User: The target is bacterial ribosome-binding factor A: MPKEYSRSQRVVEQIRRELAELIRLEVKDPRVGFITLTDVEISPDYAHAKVFFTSMTGEESVPEILQGLRRASGFLRRELGRRVRIHTTPELHFHYDRSVEEGSRLSRLIDDAVREDEIRHRDDDN
The starting nanobody, numbered sequentially like the target, is: EVQLVESGGGVVQPGGSLRLSCAASGSITSDNNRAWYRQAPGKQRELVALINLIGFTWSADSVKGRFTISRVNAKDTVYLQMNSLRPEDTALYYCYMQQQKGLLISDYWGQGTLVTVSS

Backbone model:
């Protein structure tokens, strides 16, 4: 039986899209002007949303970014409620997404180790 | 698919000014952030200035008040106006674009343009 888009899946997708647009275009706080949403997870009862983000200004800016997001959270919830028109607008919980930076760092470490190993083997063959 | 071409680097005396330009071409979306990074000899590459799609700017404390980033979207070009240059601003300056297309985030780098501040 093919899976159909449930009402909850449609609402989750709409929330993700609308929240990303709100943060990008409507939050007039420079502290959050350079973040990108990487994922949004919404609890089954729609009471809570985990919002993951990364930032061009790096991890050291995260405390300042979170202050800006917390200050904007009331505005974000109100506008989200208007745009998605759901009975319960979720409380927003913002989390820095380290997986993008961690993945890039690990990939560099692996690439460096492979290169060193290739160099040693090539020299030995000579 | 996106190419970035920097220009405007050169040699200048302390206290002088330079304007860097970075023209982008290719498959450019409107949802892009532009930036300038720099790398001085023996140091790690550092972010210098950012400008987002709606025009908010950010600059590093070391250059705040002296450097100004701007963009002209009709030309897909960003500029870095560097005033009151100091010897510690000597570096290879890189143009950068972060472009979002749906959920995909793509990073593009220019080749770099050298700025030397010396007497």
């Amino acid at each position: 039986m093919p899976k159909e888009y449930s009402r909850s899946q449609r609402v989750v997708e709409q929330i993700r899209r609308e929240l990303a647009e709100l943060i990008r275009l409507e939050v007039k706080d420079p502290r959050v002007g350079f973040i990108t949403l990487t994922d949004v997870e919404i609890s089954p009862d729609y009471a809570h949303a985990k919002v993951f983000f990364t930032s061009m200004t790096g991890e050291e800016s995260v405390p300042e970014i979170l202050q800006g997001l917390r200050r904007a959270s009331g505005f974000l919830r109100r506008e989200l409620g208007r745009r998605v028109r759901i009975h319960t607008t979720p409380e927003l919980h913002f989390h820095y997404d380290r997986s993008v930076e961690e993945g890039s760092r690990l990939s560099r470490l692996i690439d460096d180790a492979v290169r060193e190993d290739e160099i040693r083997h090539r020299d030995d063959d000579n | 698919e996106v190419q970035l071409v920097e220009s405007g680097g050169g040699v200048v005396q302390p206290g002088g000014s330079l304007r860097l330009s970075c023209a982008a071409s290719g498959s450019i979306t409107s949802d892009n952030n532009r930036a300038w990074y720099r790398q001085a000899p023996g140091k790690q590459r550092e972010l210098v200035a950012l400008i987002n799609l709606i025009g908010f700017t950010w600059s590093a404390d070391s250059v705040k008040g002296r450097f100004t980033i701007s963009r002209v979207n009709a030309k897909d070009t960003v500029y870095l106006q560097m005033n009151s240059l100091r010897p510690e601003d000597t570096a290879l300056y890189y143009c950068y674009m972060q472009q979002q297309k749906g959920l995909l985030i793509s990073d593009y780098w220019g080749q770099g343009t050298l700025v030397t501040v010396s007497s």

Reply: Every structure and outcome here is computed, with nothing measured.

User: Is binding enhanced by aspartate in place of the binder's Asn52?

Reply: No, predicted binding is greatly diminished. Asn52, in CDR2, hydrogen-bonds to the backbone of the target's Gly33 and rests against its Phe34. With aspartate, no reliable pose emerges, perhaps because a carboxylate cannot donate that bond and puts charge beside an aromatic ring.

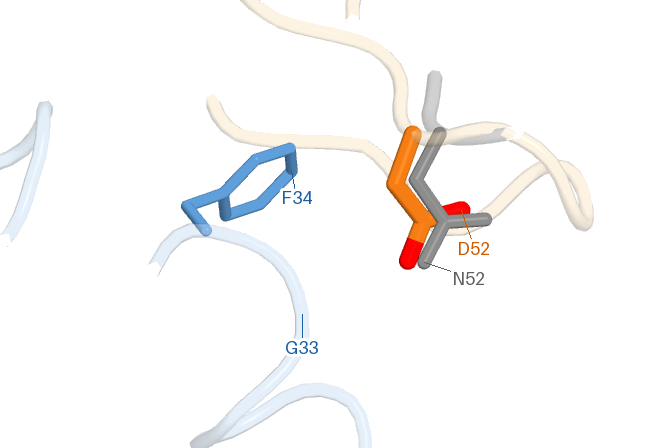
Aspartate (orange) in place of Asn52 (gray), with the target's Gly33 and Phe34 (blue). The close-ups each come from a single predicted structure, whose polar contacts are dashed; only those that persist from model to model count as bonds in the text.

User: Characterise the outcome of valine in place of Ile28 with glutamine in place of Phe56.

Reply: Predicted binding improves, making this the parent. Neither residue at CDR1 position 28 makes lasting contact. In CDR2, Phe56 lies against the target's Lys28, Asp29 and Pro30, whereas glutamine hydrogen-bonds to that lysine's backbone. The binder's Leu53 also gains the target's Leu25. An amide may suit this polar loop, though neither substitution is tested alone.

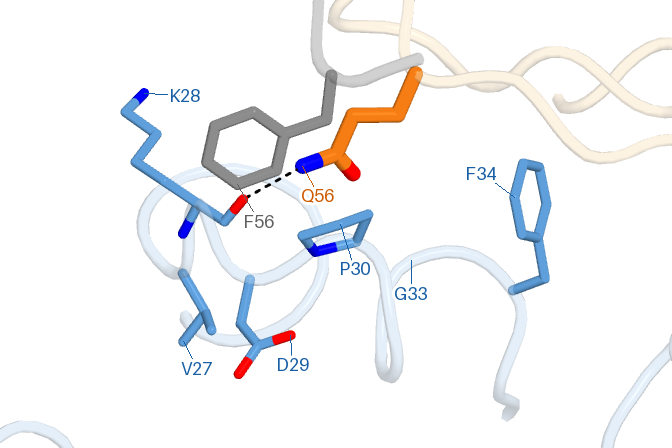
Glutamine in place of Phe56, with target residues including Lys28, Asp29 and Pro30.

User: With leucine in place of Ile54 and glutamine in place of Thr57, how would the binder fare?

Reply: Likely on par with the parent, which stays. Both CDR2 positions are peripheral here. Ile54 grazes the target's Arg24, Leu25, Val27 and Lys28, and leucine skims all but Leu25. Either residue at 57 just brushes the target's Phe34.

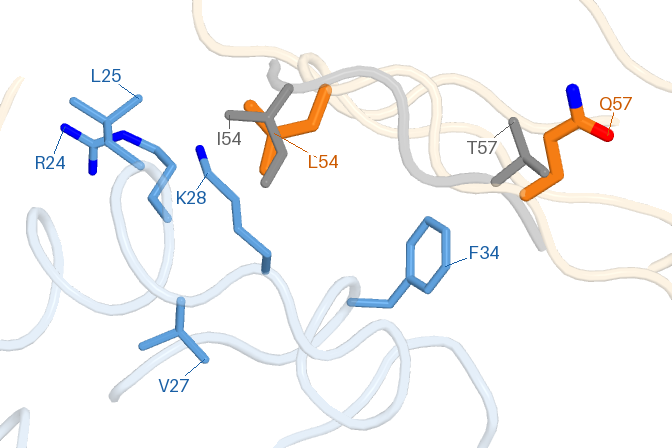
Leucine and glutamine in place of Ile54 and Thr57, with the target's Arg24, Leu25, Val27, Lys28 and Phe34.

User: Would arginine in place of Gln56 with leucine in place of Gln98 mature affinity?

Reply: No, predicted affinity erodes severely. In the parent, Gln56 bonds to the backbone of the target's Lys28, and Gln98, in CDR3, lightly touches the target's Arg24, Thr36 and Met56. The candidate finds no dependable pose. Charge repulsion near Lys28 is plausible, but leucine could also be responsible.

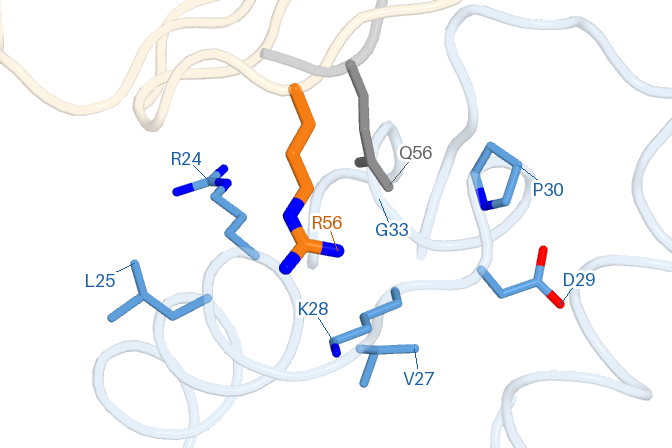
Arginine in place of Gln56, with target residues including Arg24, Lys28 and Asp29.

User: Does serine in place of Gly102 enhance binding?

Reply: No, predicted binding is essentially unaltered, and the parent stays. This CDR3 glycine has no stable contact, and serine only grazes the target's Arg17, apparently too lightly to matter.

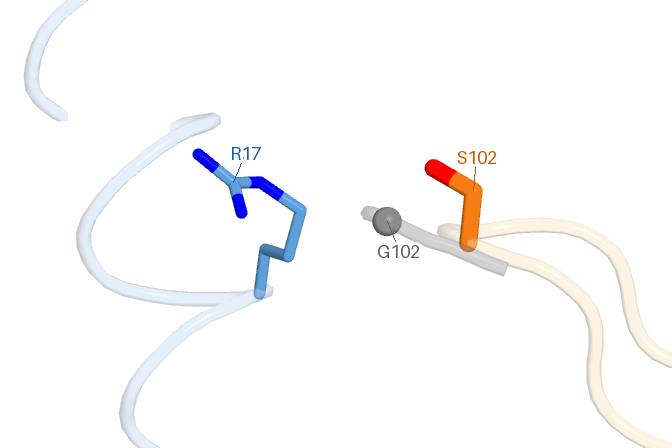
Serine in place of Gly102, with the target's Arg17.

User: What is the outcome of aspartate in place of Trp58 with histidine in place of Leu103?

Reply: Predicted binding is impaired, and the pose moves. Trp58, in CDR2, covers the target's Phe34 and Thr57, while aspartate keeps only Phe34. In CDR3, Leu103 leans on the target's Arg17, whereas histidine meets and hydrogen-bonds to its Glu13. That bond may not repay the lost nonpolar surface.

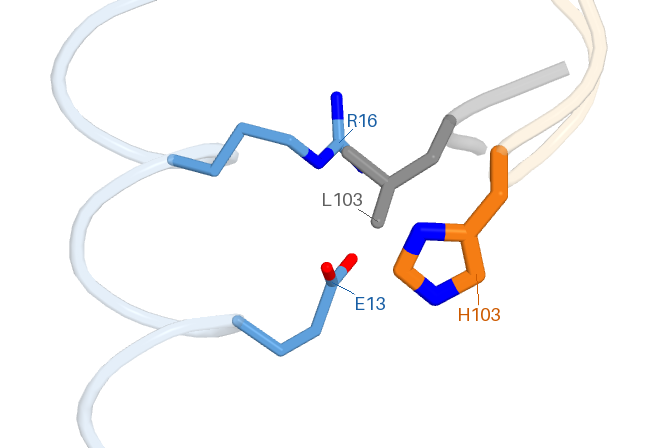
Histidine in place of Leu103, with the target's Glu13 and Arg16 and the parent overlaid on the new pose.

User: Were the binder to carry isoleucine in place of Asp31, how would it compare?

Reply: Likely better, and it becomes the parent. Asp31, in CDR1, forms a salt bridge with the target's Arg24, while isoleucine holds no lasting contact. However, the binder's Asn32 and Leu53 now settle against Arg24, and its Leu103 gains the target's Leu37. Giving up the bridge may let other residues fit more closely.

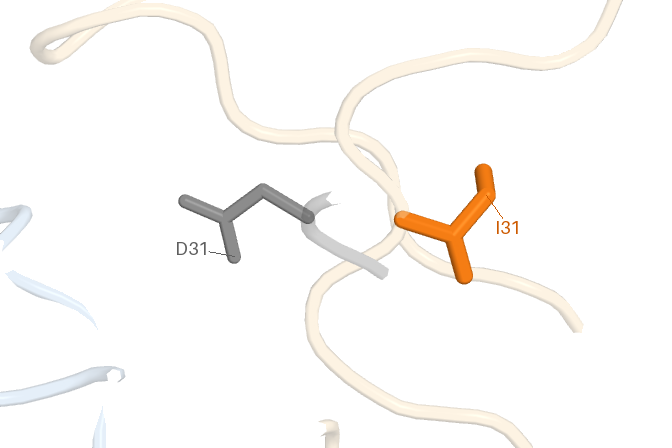
Isoleucine in place of Asp31, with the parent overlaid on the new pose and no target residue near enough to draw.

User: Is histidine in place of Gln98 with tryptophan in place of Leu103 affinity-maturing?

Reply: No, modelled affinity drops sharply. Gln98 now both hydrogen-bonds to and nestles against the target's Thr36, and histidine keeps only the bond. Leu103 fits against the target's Arg16, Leu37, Thr38 and Asp39, but tryptophan misses Leu37 and Thr38. The binder's Gln56 gains the target's Pro30, while its Ile54 loses a contact with Leu25. Rigid rings may fit this strand poorly, though their separate effects are unknown.

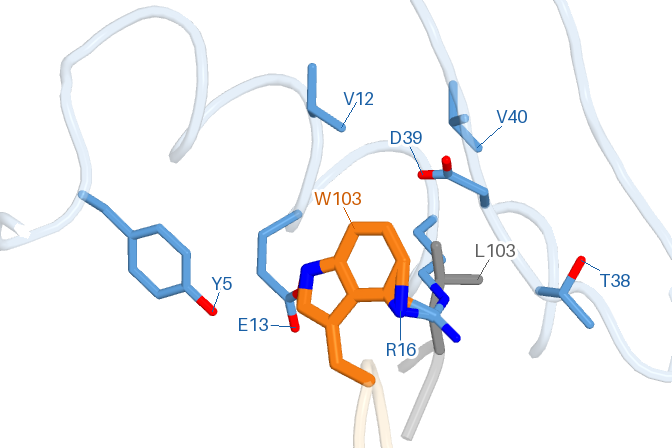
Tryptophan in place of Leu103, with target residues including Arg16, Thr38 and Asp39.

User: Is binding enhanced by methionine in place of Arg34?

Reply: No, it is predicted to be much the same, so the parent stands. Neither side chain at this CDR1 position engages the target. The binder's Ile54 loses the target's Leu25, at no evident cost.

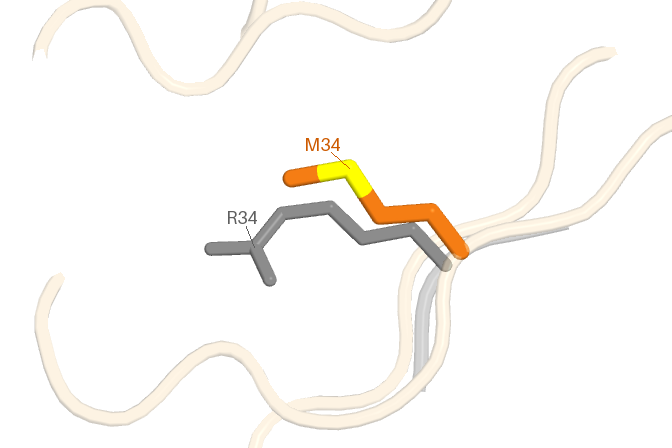
Methionine in place of Arg34, with no target residue near enough to draw.

User: Characterise valine in place of Thr57.

Reply: Predicted binding is unchanged, and threonine stays. These similarly shaped residues both skim the target's Phe34, so the hydroxyl seems dispensable.

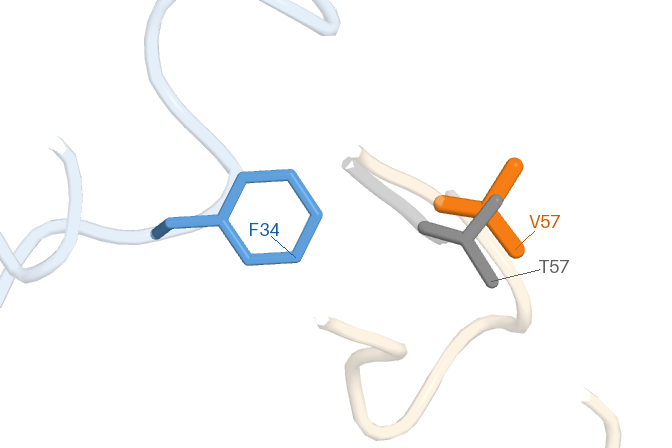
Valine in place of Thr57, with the target's Phe34.

User: How would aspartate in place of Ile54 with asparagine in place of Trp58 fare?

Reply: Likely worse than the parent. Position 54 trades nonpolar contact with the target's Leu25 for a salt bridge to its Lys28. Asn58 still meets the target's Phe34 and Thr57, but offers less surface than tryptophan. An exposed salt bridge may be too weak to compensate.

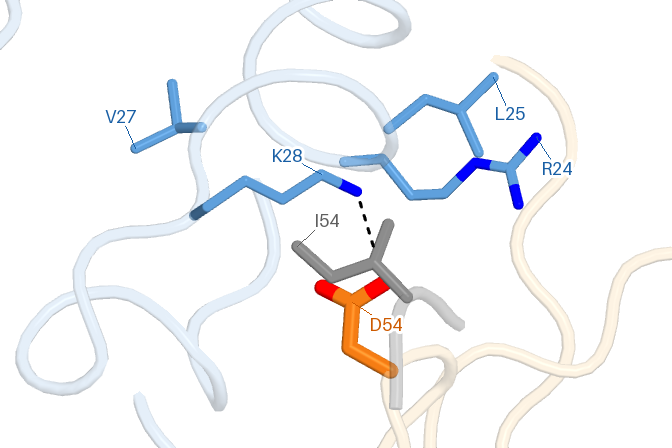
Aspartate in place of Ile54, with the target's Arg24, Leu25, Val27 and Lys28.

User: Would phenylalanine in place of Asn33 mature affinity?

Reply: Yes, predicted affinity rises, and this becomes the parent. Asn33, in CDR1, reaches only the target's Met56. Phenylalanine keeps that contact and adds its Phe34 and Ile35, probably burying more of this hydrophobic patch.

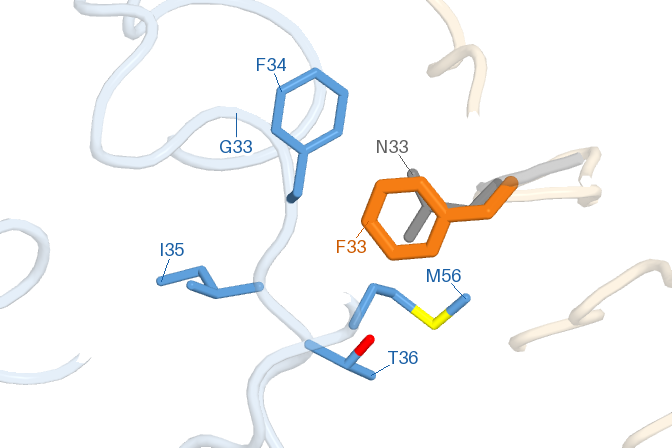
Phenylalanine in place of Asn33, with target residues including Phe34, Ile35 and Met56.

User: Does valine in place of Asn32 with aspartate in place of Tyr96 enhance binding?

Reply: No, computed binding is far weaker, and the pose changes. Valine preserves CDR1's contact with the target's Arg24, but aspartate loses Tyr96's hold on its Met56. Further along CDR3, Gln100 loses a hydrogen bond to the backbone of the target's Leu37, and Leu103 leaves its Thr38. Exchanging a ring for a charge is the likelier cause, though this is not isolated.

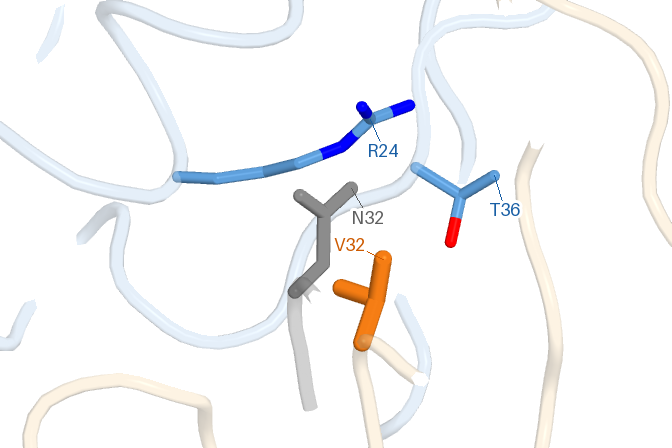
Valine in place of Asn32, with the target's Arg24 and Thr36.

User: What is the outcome of lysine in place of Leu50?

Reply: Predicted binding is badly impaired. Leu50, in CDR2, sits against the target's Phe34 and Met56, and with lysine no credible pose appears. Burying a charge on that patch is probably too costly.

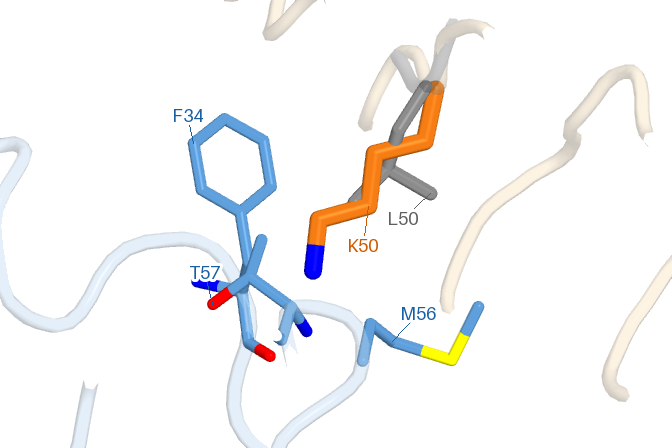
Lysine in place of Leu50, overlaid on the parent's pose, with the target's Phe34, Met56 and Thr57.

User: Were the binder to carry tryptophan in place of Phe33 and leucine in place of Ile54, how would it fare?

Reply: Likely worse than the parent. Tryptophan keeps the target's Phe34, Ile35 and Met56 and adds Thr36, while the binder's Gln100 gains a backbone hydrogen bond to the target's Arg24. Leucine loosens position 54's contact with the target's Leu25. Crowding by the larger ring is conceivable, but the contacts do not clearly explain the decline.

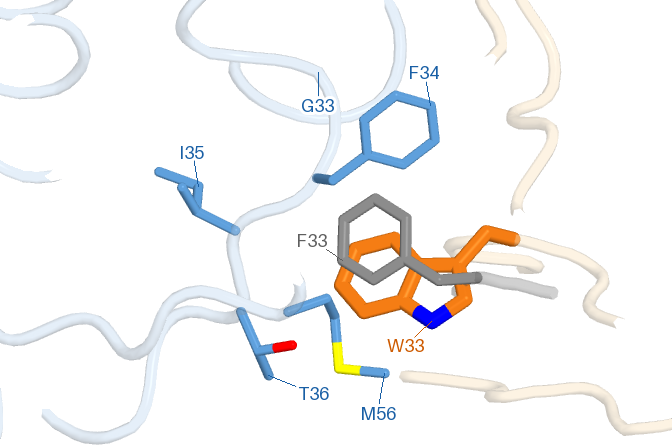
Tryptophan in place of Phe33, with target residues including Phe34, Ile35, Thr36 and Met56.

User: Is phenylalanine in place of Thr57 affinity-maturing?

Reply: No, predicted affinity stays flat, and the parent is kept. Like threonine, the ring merely brushes the target's Phe34. The binder's Phe33 adds the target's Gly33, without evident benefit.

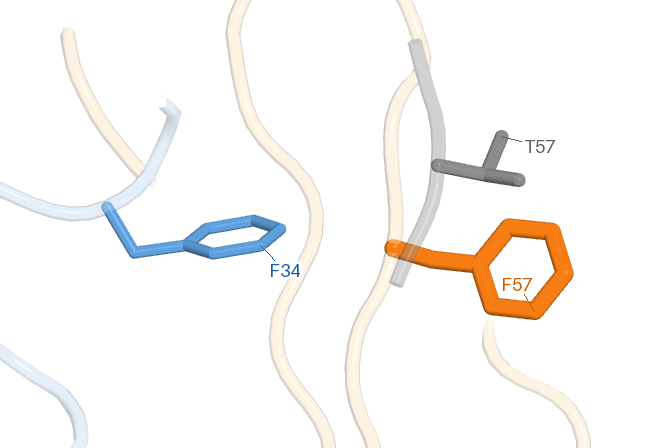
Phenylalanine in place of Thr57, with the target's Phe34.

User: Is binding enhanced by isoleucine in place of both Phe33 and Leu50?

Reply: No, predicted binding is diminished, and the pose is displaced. Both positions keep the target's Phe34 and Met56, but 33 loses Ile35, while the binder's Ile54 gains the target's Lys28. Shorter reach at 33 or different branching at 50 could be responsible.

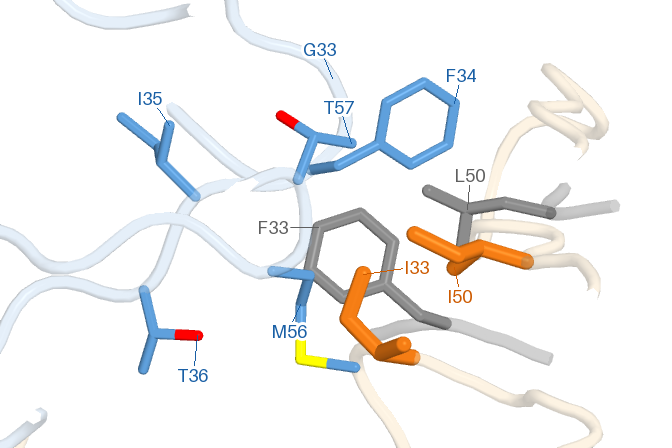
Isoleucine in place of Phe33 and Leu50, with target residues including Phe34, Ile35 and Met56.

User: Which design is best overall?

Reply: The one carrying Val28, Ile31, Phe33 and Gln56, predicted to bind far better than the start, with a confidently modelled interface: EVQLVESGGGVVQPGGSLRLSCAASGSVTSINFRAWYRQAPGKQRELVALINLIGQTWSADSVKGRFTISRVNAKDTVYLQMNSLRPEDTALYYCYMQQQKGLLISDYWGQGTLVTVSS

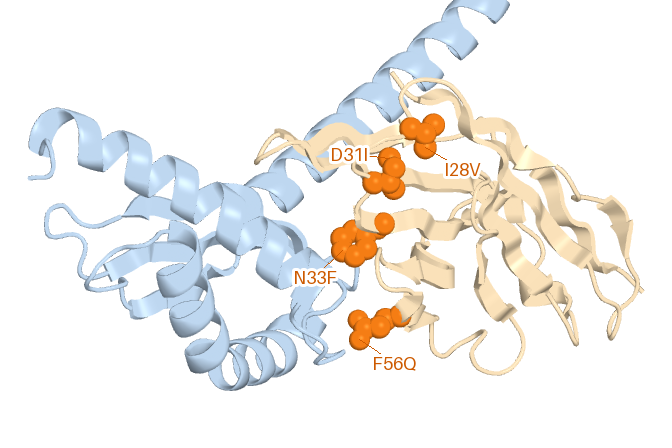
The final complex, with the target pale blue, the binder pale orange and the substituted side chains as orange spheres.

User: What does this target want from a binder?

Reply: The predictions favor hydrophobic cover around the target's Phe34 and Met56, supplied by the binder's Phe33, Leu50, Trp58 and Tyr96. Neutral amides supply the hydrogen bonds: the binder's Asn52, Gln56 and Gln100 reach the backbone of the target's Gly33, Lys28 and Leu37 respectively, and its Gln98 reaches Thr36. The binder's aliphatic Leu103 and Ile105 line the target strand from Thr36 to Asp39, while its Leu53 and Ile54 meet the target's Leu25 and its Asn32 meets Arg24.

Binder positions 34, 57 and 102 tolerate the substitutions tried, and 31 does better with isoleucine than with a salt-bridging aspartate. The predictions argue most clearly against lysine at 50 and aspartate at 52. From paired substitutions, they more tentatively discourage charge at 54, 56 or 96, small polar residues at 58, rings at 98 or 103, and tryptophan or isoleucine at 33.